# Mutations in a minibinder against a STAS/SEC14 domain-containing protein

The target is a STAS/SEC14 domain-containing protein from Alteromonadaceae.

Target sequence, possibly a single domain: MKIFSNPNAKLKSKYGQYQIAVLGSIVGVSAEGMADAAAIERYARDMMDVINSFDGDRWAFLGFLHGSALLTKAGEAELQRSIEWRAKHGMKLGALVIGDTTVQPIVRAQFQRIYDKAGLELGIFTNEEDAIEWLNEKGFES

Starting binder sequence: MTPKELAYEDVKETMKKYGVLQAPDGQMFYIPPSGKGIETIEELFNDPEFEAFLKRLGSTLSPEDFEEVVVDLFEKGMQPPQ

Modelled complex:
Amino acid sequence: MKIFSNPNAKLKSKYGQYQIAVLGSIVGVSAEGMADAAAIERYARDMMDVINSFDGDRWAFLGFLHGSALLTKAGEAELQRSIEWRAKHGMKLGALVIGDTTVQPIVRAQFQRIYDKAGLELGIFTNEEDAIEWLNEKGFES
Amino acid sequence: MTPKELAYEDVKETMKKYGVLQAPDGQMFYIPPSGKGIETIEELFNDPEFEAFLKRLGSTLSPEDFEEVVVDLFEKGMQPPQ
């Protein structure tokens, strides 16, 4: 993934990893594997620092979701709160890159509920190029 | 039985193939290594044979019931073993 050639934050462990990168007005995140509580807290701090660096300017989220991308009920609630916070801090829409799996209709419904409640537009794609093209069409990064 | 009740029975039968740990109250909470080399719930969801099972559930259940059954299975598979 080209956007992560020079990440703004990253963590790699034997259990999992994440990368956060900024490309103009796009905040990209890729995460995979398992994370303990300490890794989750560090990720949240790194994301807050990146978001605060926009100083209230508008930005778009680009998420690379590995695996099935399924959310537990608790996970959906937690992400809902996070996305609502991000919406208050300049996030205007999101693009998610997810696999074309049998459970994708469930994942689409979960994330659509989250973004609808936050008042944000959501696009779901199976590849990076389509997601970035869509974000460019919406006026981000280009 | 309702389609959802049949789906939960189908889950129970299907999960016998994968060596599921079962709590004393009958709840599934971990999917240990099996003869198929599957160690996590995410690896299970990517198994071609299990994918066929999921397609069967999706074709027989409403979208709401499909989500409920699948998310419940996913949550139980994310719990650590006792």

All structures and effects on binding are computed, and should be read as a prediction model's plausible guesses rather than measurements.

## E to Y at position 75

This mutant ranks worse than its parent, the starting design, which is retained. In binder helix 4, E75 rests against target T72 and hydrogen-bonds to the backbone of target K73. Y75 still meets T72 but bonds to the backbone of target L70 instead. The binder shifts, and although it gains some contacts, its E42 loses the hydrogen bonds to target S68. Accommodating the bulky tyrosine may cost better interactions elsewhere.

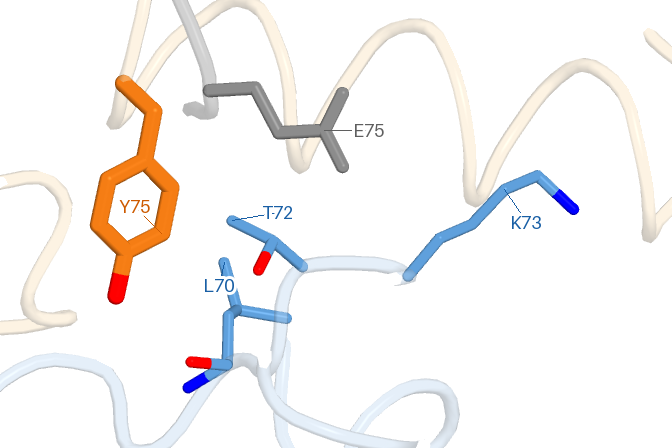
E to Y at position 75, with the old side chain in gray, the new one in orange and target L70, T72 and K73 in blue. Here and below, any dashes link polar atoms that lie close in one sampled model; the discussion ignores those that don't recur across predictions.

## F to A at position 74

Predicted affinity increases, and this mutant becomes the parent. F74, in binder helix 4, lies against target L70 and T72, whereas A74 touches target M34. Binder I41 and F45 also reach M34, and binder E42 meets target G33. Removing the large ring seems to let helices 2 and 4 settle around the hydrophobic methionine.

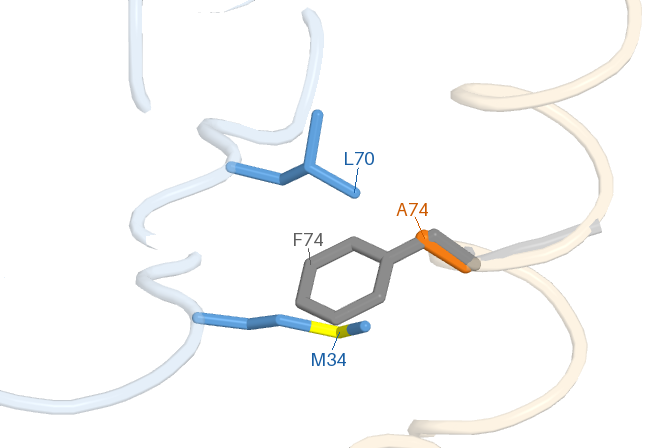
F to A at position 74 near target M34 and L70, with the old binder overlaid on the new pose.

## E to D at position 67

The mutant ranks far worse and is discarded. E67, in binder helix 4, forms a salt bridge with target R113 and leans on target I106, despite the like charge of target E76 nearby. With D67, the binder cannot be placed reliably. Aspartate keeps the charge but is one methylene shorter, which suggests that reach matters.

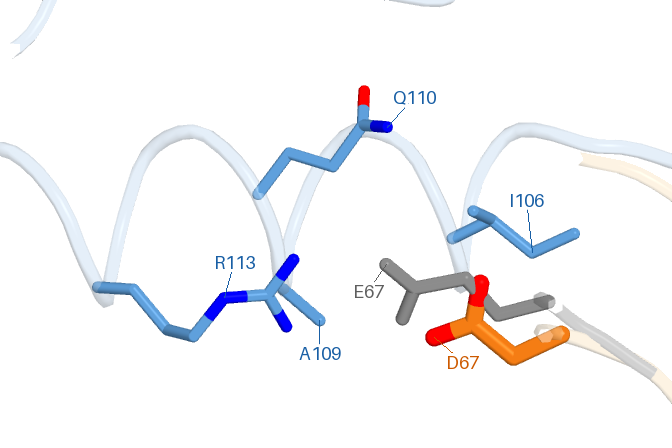
E to D at position 67, with target I106, A109, Q110 and R113.

## E to F at position 67

Predicted affinity decreases sharply, so E67 stays. Again, no dependable binding geometry emerges. Phenylalanine could in principle cover target I106, but cannot pair with target R113. Together with the aspartate result, this implies a need for both length and negative charge.

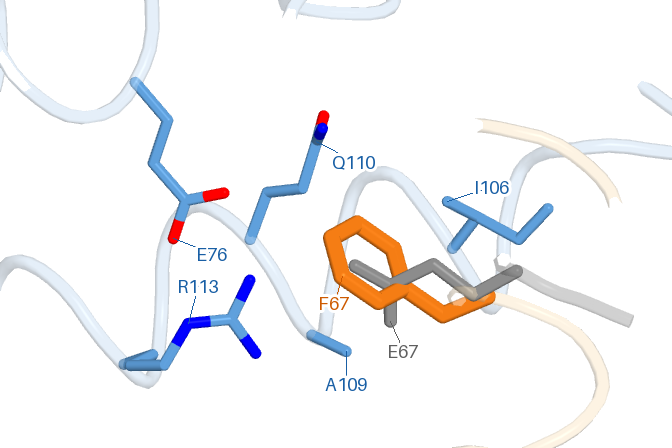
E to F at position 67, with target E76, I106 and R113.

## V to Q at position 71

This mutant underperforms badly in silico and is dropped. V71, in binder helix 4, sits against target T72. Q71 trades that contact for a hydrogen bond to the backbone of target L71, while binder M78 picks up target A35. The new bond probably fails to repay the lost packing and the cost of confining a flexible polar side chain.

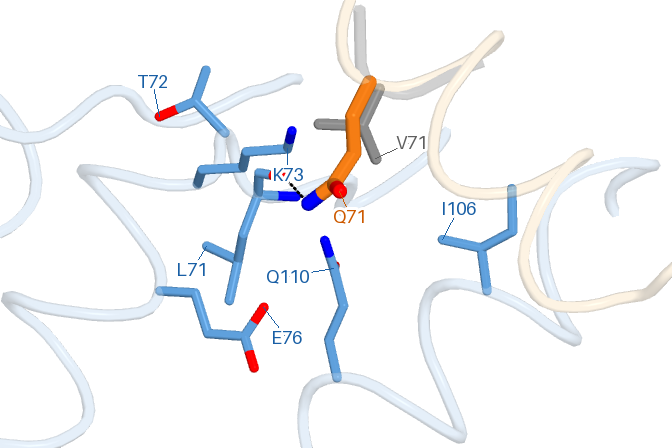
V to Q at position 71, with target L71, T72 and K73.

## F to A at position 45

A large decrease in predicted affinity follows, and the parent stands. From binder helix 2, F45 spans three hydrophobic target residues: M34, L70 and V103. A45 makes no lasting contact, the binder moves, and its I41 and E42 lose interactions too. The ring apparently fills a nonpolar patch and holds the helix in place.

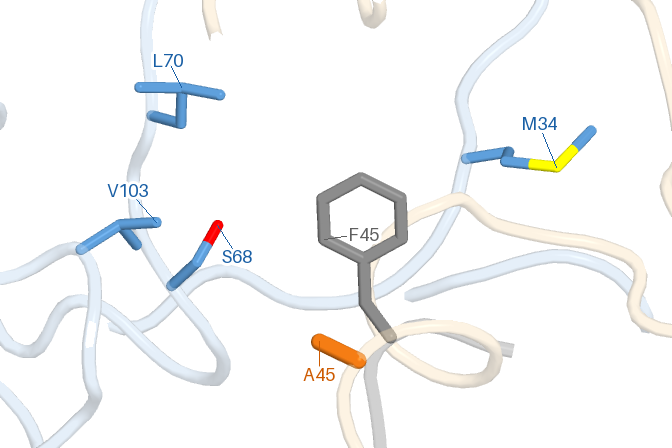
F to A at position 45, with target M34, S68, L70 and V103.

## F to W at position 66

The mutant outperforms the parent in silico and replaces it, carrying both A74 and W66. In binder helix 4, F66 contacts only target I106, while W66 extends to T102 and P105 as well. The broader indole plausibly buries more of this surface, and proline is a good partner for an aromatic ring. Other contacts rearrange: binder E42 gains packing against target S68 but nears the like-charged target E32, binder L54 loosens from T102, and binder E75 loses its bond to target K73.

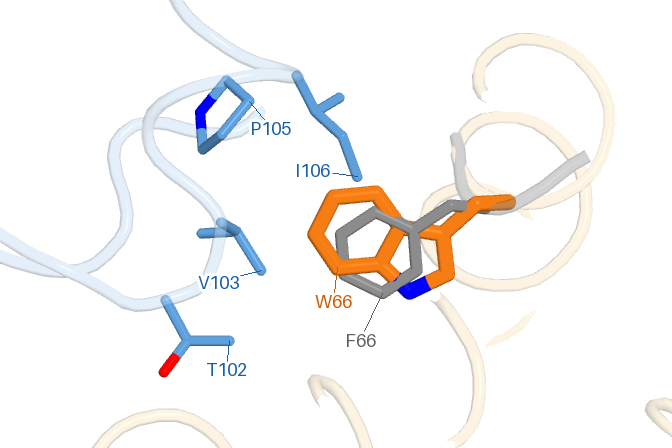
F to W at position 66, with target T102, V103, P105 and I106.

## D to T at position 72

Predicted affinity decreases, and D72 is kept. Neither residue at this site in binder helix 4 touches the target consistently. Binder E75 regains its hydrogen bond to the backbone of target K73, so the contacts do not explain the decline.

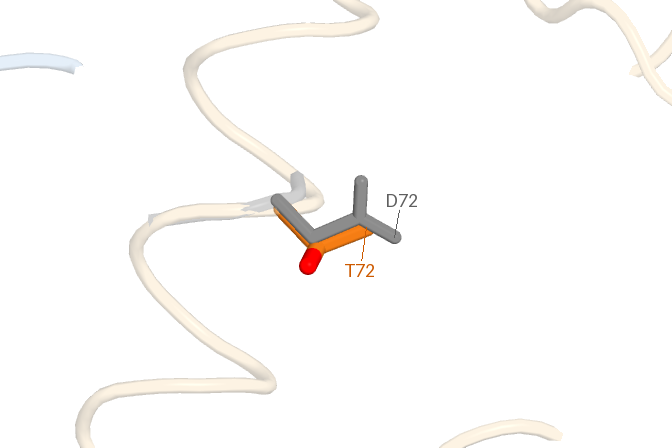
D to T at position 72, with no target residue close enough to draw.

## M to H at position 15

This mutant ranks worse and is set aside. In binder helix 1, neither M15 nor H15 engages the target steadily, although binder M78 gains packing and a backbone hydrogen bond with target Y15. The interface offers no clear cause; histidine might disturb the binder's own fold.

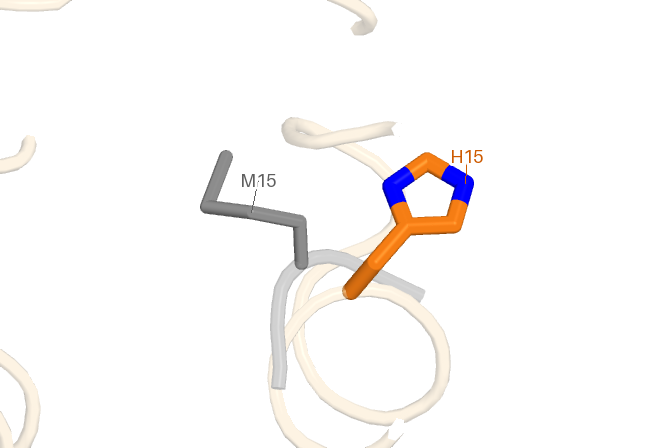
M to H at position 15, with no target residue in drawing range.

## M to Q at position 78

The mutant underperforms by a wide margin in silico, leaving the parent unchanged. M78, in binder helix 4, lies along target M34, A35 and D36, but Q78 only grazes target M34 and T72. The two side chains are similar in length, so the likely problem is a polar amide where a nonpolar group covered the target loop.

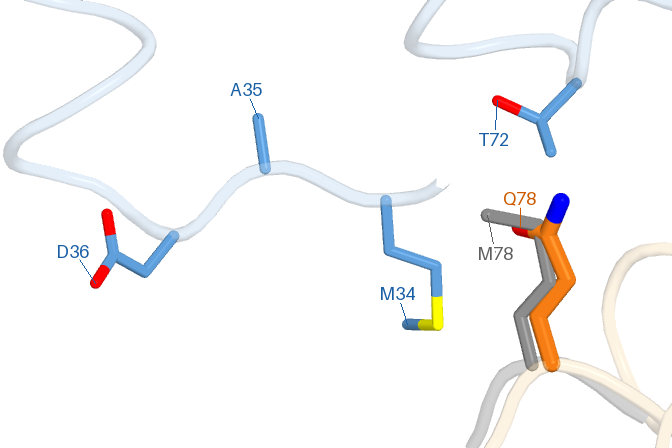
M to Q at position 78, with target M34, A35, D36 and T72.

## L to V at position 54

Predicted affinity decreases steeply, and the mutation is rejected. L54, in binder helix 3, merely brushes target T102 and V103, yet with V54 the arrangement of the complex becomes uncertain. Such light contacts hardly account for the effect. The shorter, beta-branched valine may upset the helix or its packing within the binder.

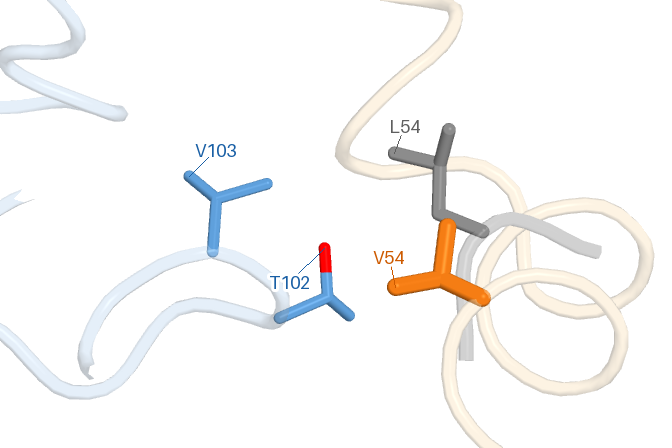
L to V at position 54, with target T102 and V103.

## E to Y at position 39

This mutant ranks better, so Y39 joins W66 and A74 in the parent. Position 39 lies in a binder loop and has no persistent target contact before or after. Binder E42 is no longer close to target E32, and binder M78 loses touch with target A35. Less repulsion between acidic groups may help, but the evidence is indirect.

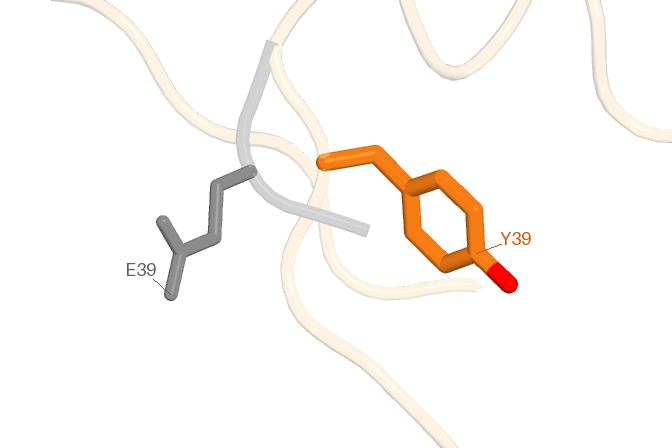
E to Y at position 39, with no target residue near enough to show.

## L to F at position 54

The mutant ranks far below the parent and is not kept. F54 sits more firmly against target T102 than leucine does, and binder E75 bonds to target K73 again. However, binder E42 loses its hydrogen bond to the backbone of target M34, binder A74 leaves M34, and binder F45 leaves target V103. The larger ring appears to gain local contact at the expense of the wider fit.

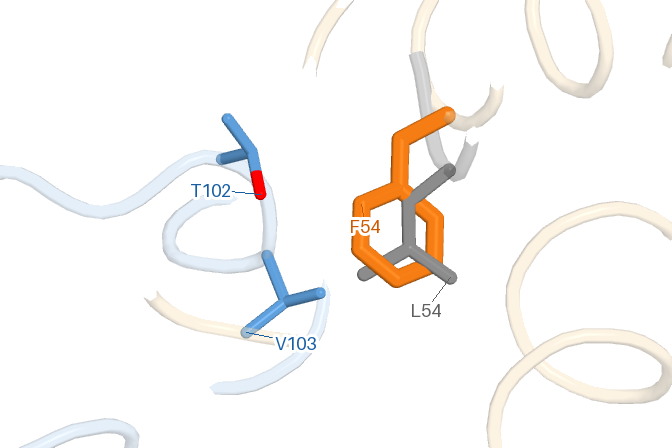
L to F at position 54, with target T102 and V103.

## L to G at position 54

Here too predicted affinity decreases greatly, and L54 remains. G54 has only a glancing contact with target T102, the binder repositions, and its E42 loses the bond to target M34. Glycine removes the side chain and tends to destabilize helices. With smaller and larger replacements both disfavored, leucine's shape may be what seats helix 3.

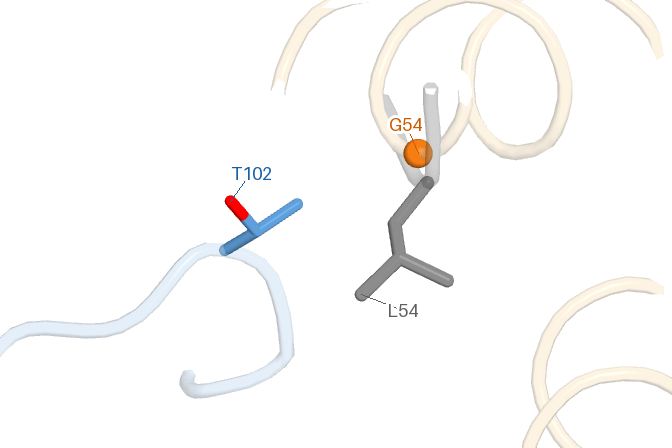
L to G at position 54 near target T102, with the old binder overlaid on the new pose.

## D to E at position 25

Predicted affinity is essentially unchanged, and the parent keeps D25. From this binder loop, either acid only skims target K14. The added length yields no salt bridge, consistent with a peripheral role.

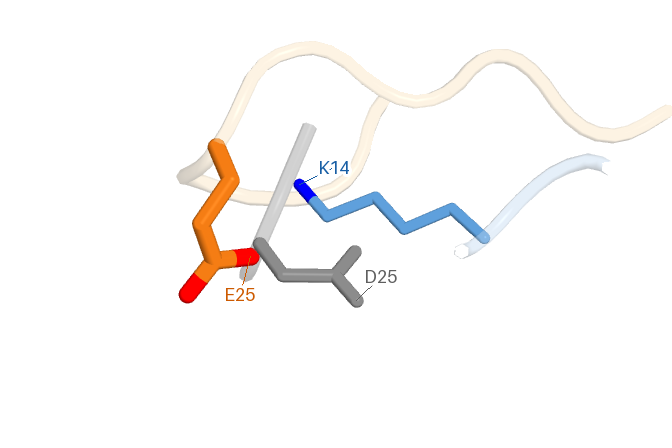
D to E at position 25, with target K14.

## E to Q at position 42

This mutant underperforms in silico and is not carried forward. E42, in binder helix 2, nestles against target G33, M34 and S68, hydrogen-bonding to the M34 backbone and to both the backbone and side chain of S68. Q42 keeps the G33 and M34 interactions but loses S68, which binder F45 now touches. A carboxylate accepts hydrogen bonds through both oxygens, so it probably links the two target loops better than an amide.

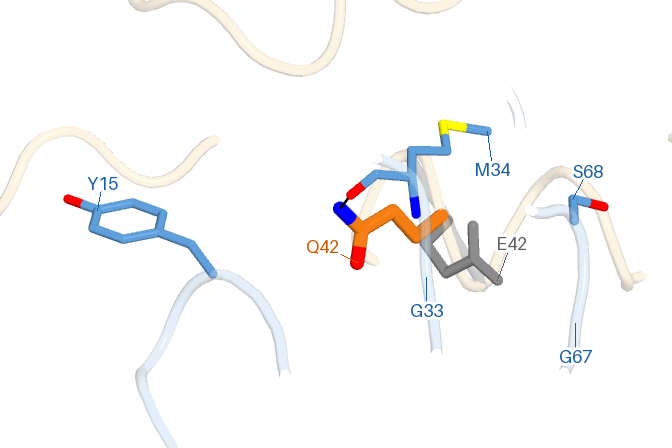
E to Q at position 42, with target G33, M34 and S68.

## E to H at position 75

The mutant ranks about level with the parent, so E75 is retained. Both side chains rest against target T72, and the glutamate in this parent already lacks the bond to target K73. Negative charge seems dispensable here, and histidine avoids the shift seen with the larger tyrosine, although that was in a different parent.

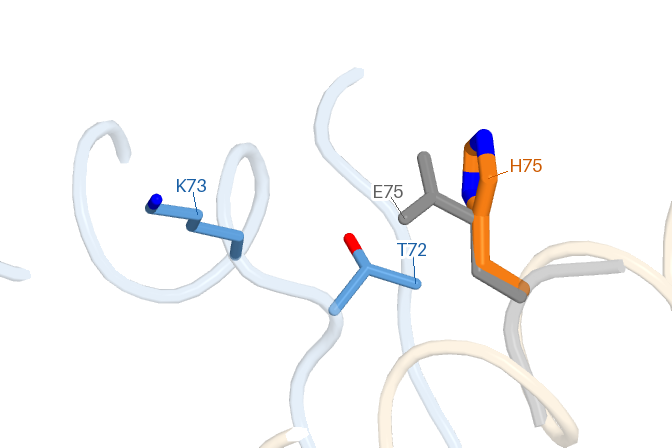
E to H at position 75, with target T72 and K73.

## The resulting design and what the target favors

The best design combines E to Y at position 39, F to W at position 66 and F to A at position 74. It ranks far better than the start, and its interface is predicted with confidence.

Final binder sequence: MTPKELAYEDVKETMKKYGVLQAPDGQMFYIPPSGKGIYTIEELFNDPEFEAFLKRLGSTLSPEDWEEVVVDLAEKGMQPPQ

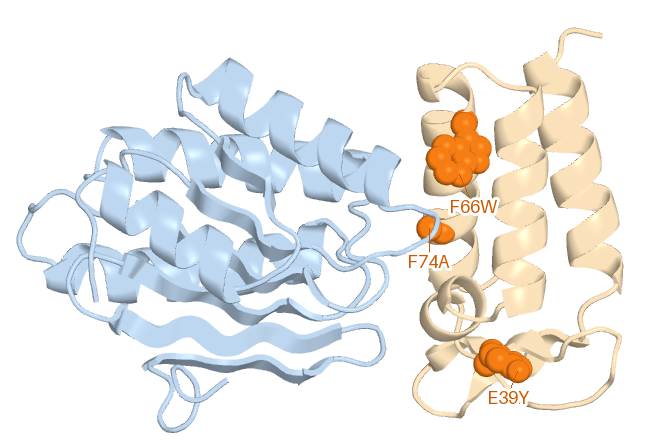
The whole final complex, with the target in pale blue, the binder in pale orange and side chains that differ from the start as orange spheres.

The predictions favor an interface carried mainly by binder helices 2 and 4. On helix 2, they favor a large hydrophobic residue, F45, over target M34, L70 and V103, and a carboxylate, E42, bonded to target M34 and S68. On helix 4, they favor the broad ring of W66 over target T102, P105 and I106, and the full-length acid E67 paired with target R113. Nonpolar side chains complete that face: compact V71 against target T72, small A74 beside target M34, and flexible M78 along target M34 and D36.

Elsewhere in the binder, the predictions prefer leucine at 54 and, for less clear reasons, M15, Y39 and D72. They tolerate glutamate at 25 and histidine at 75. They disfavor phenylalanine at 74, tyrosine at 75, polar amides at 71 or 78, removing the ring at 45, neutralizing 42, shortening or neutralizing 67, and resizing 54. A new local contact is no guarantee of higher predicted affinity, especially when it displaces established ones.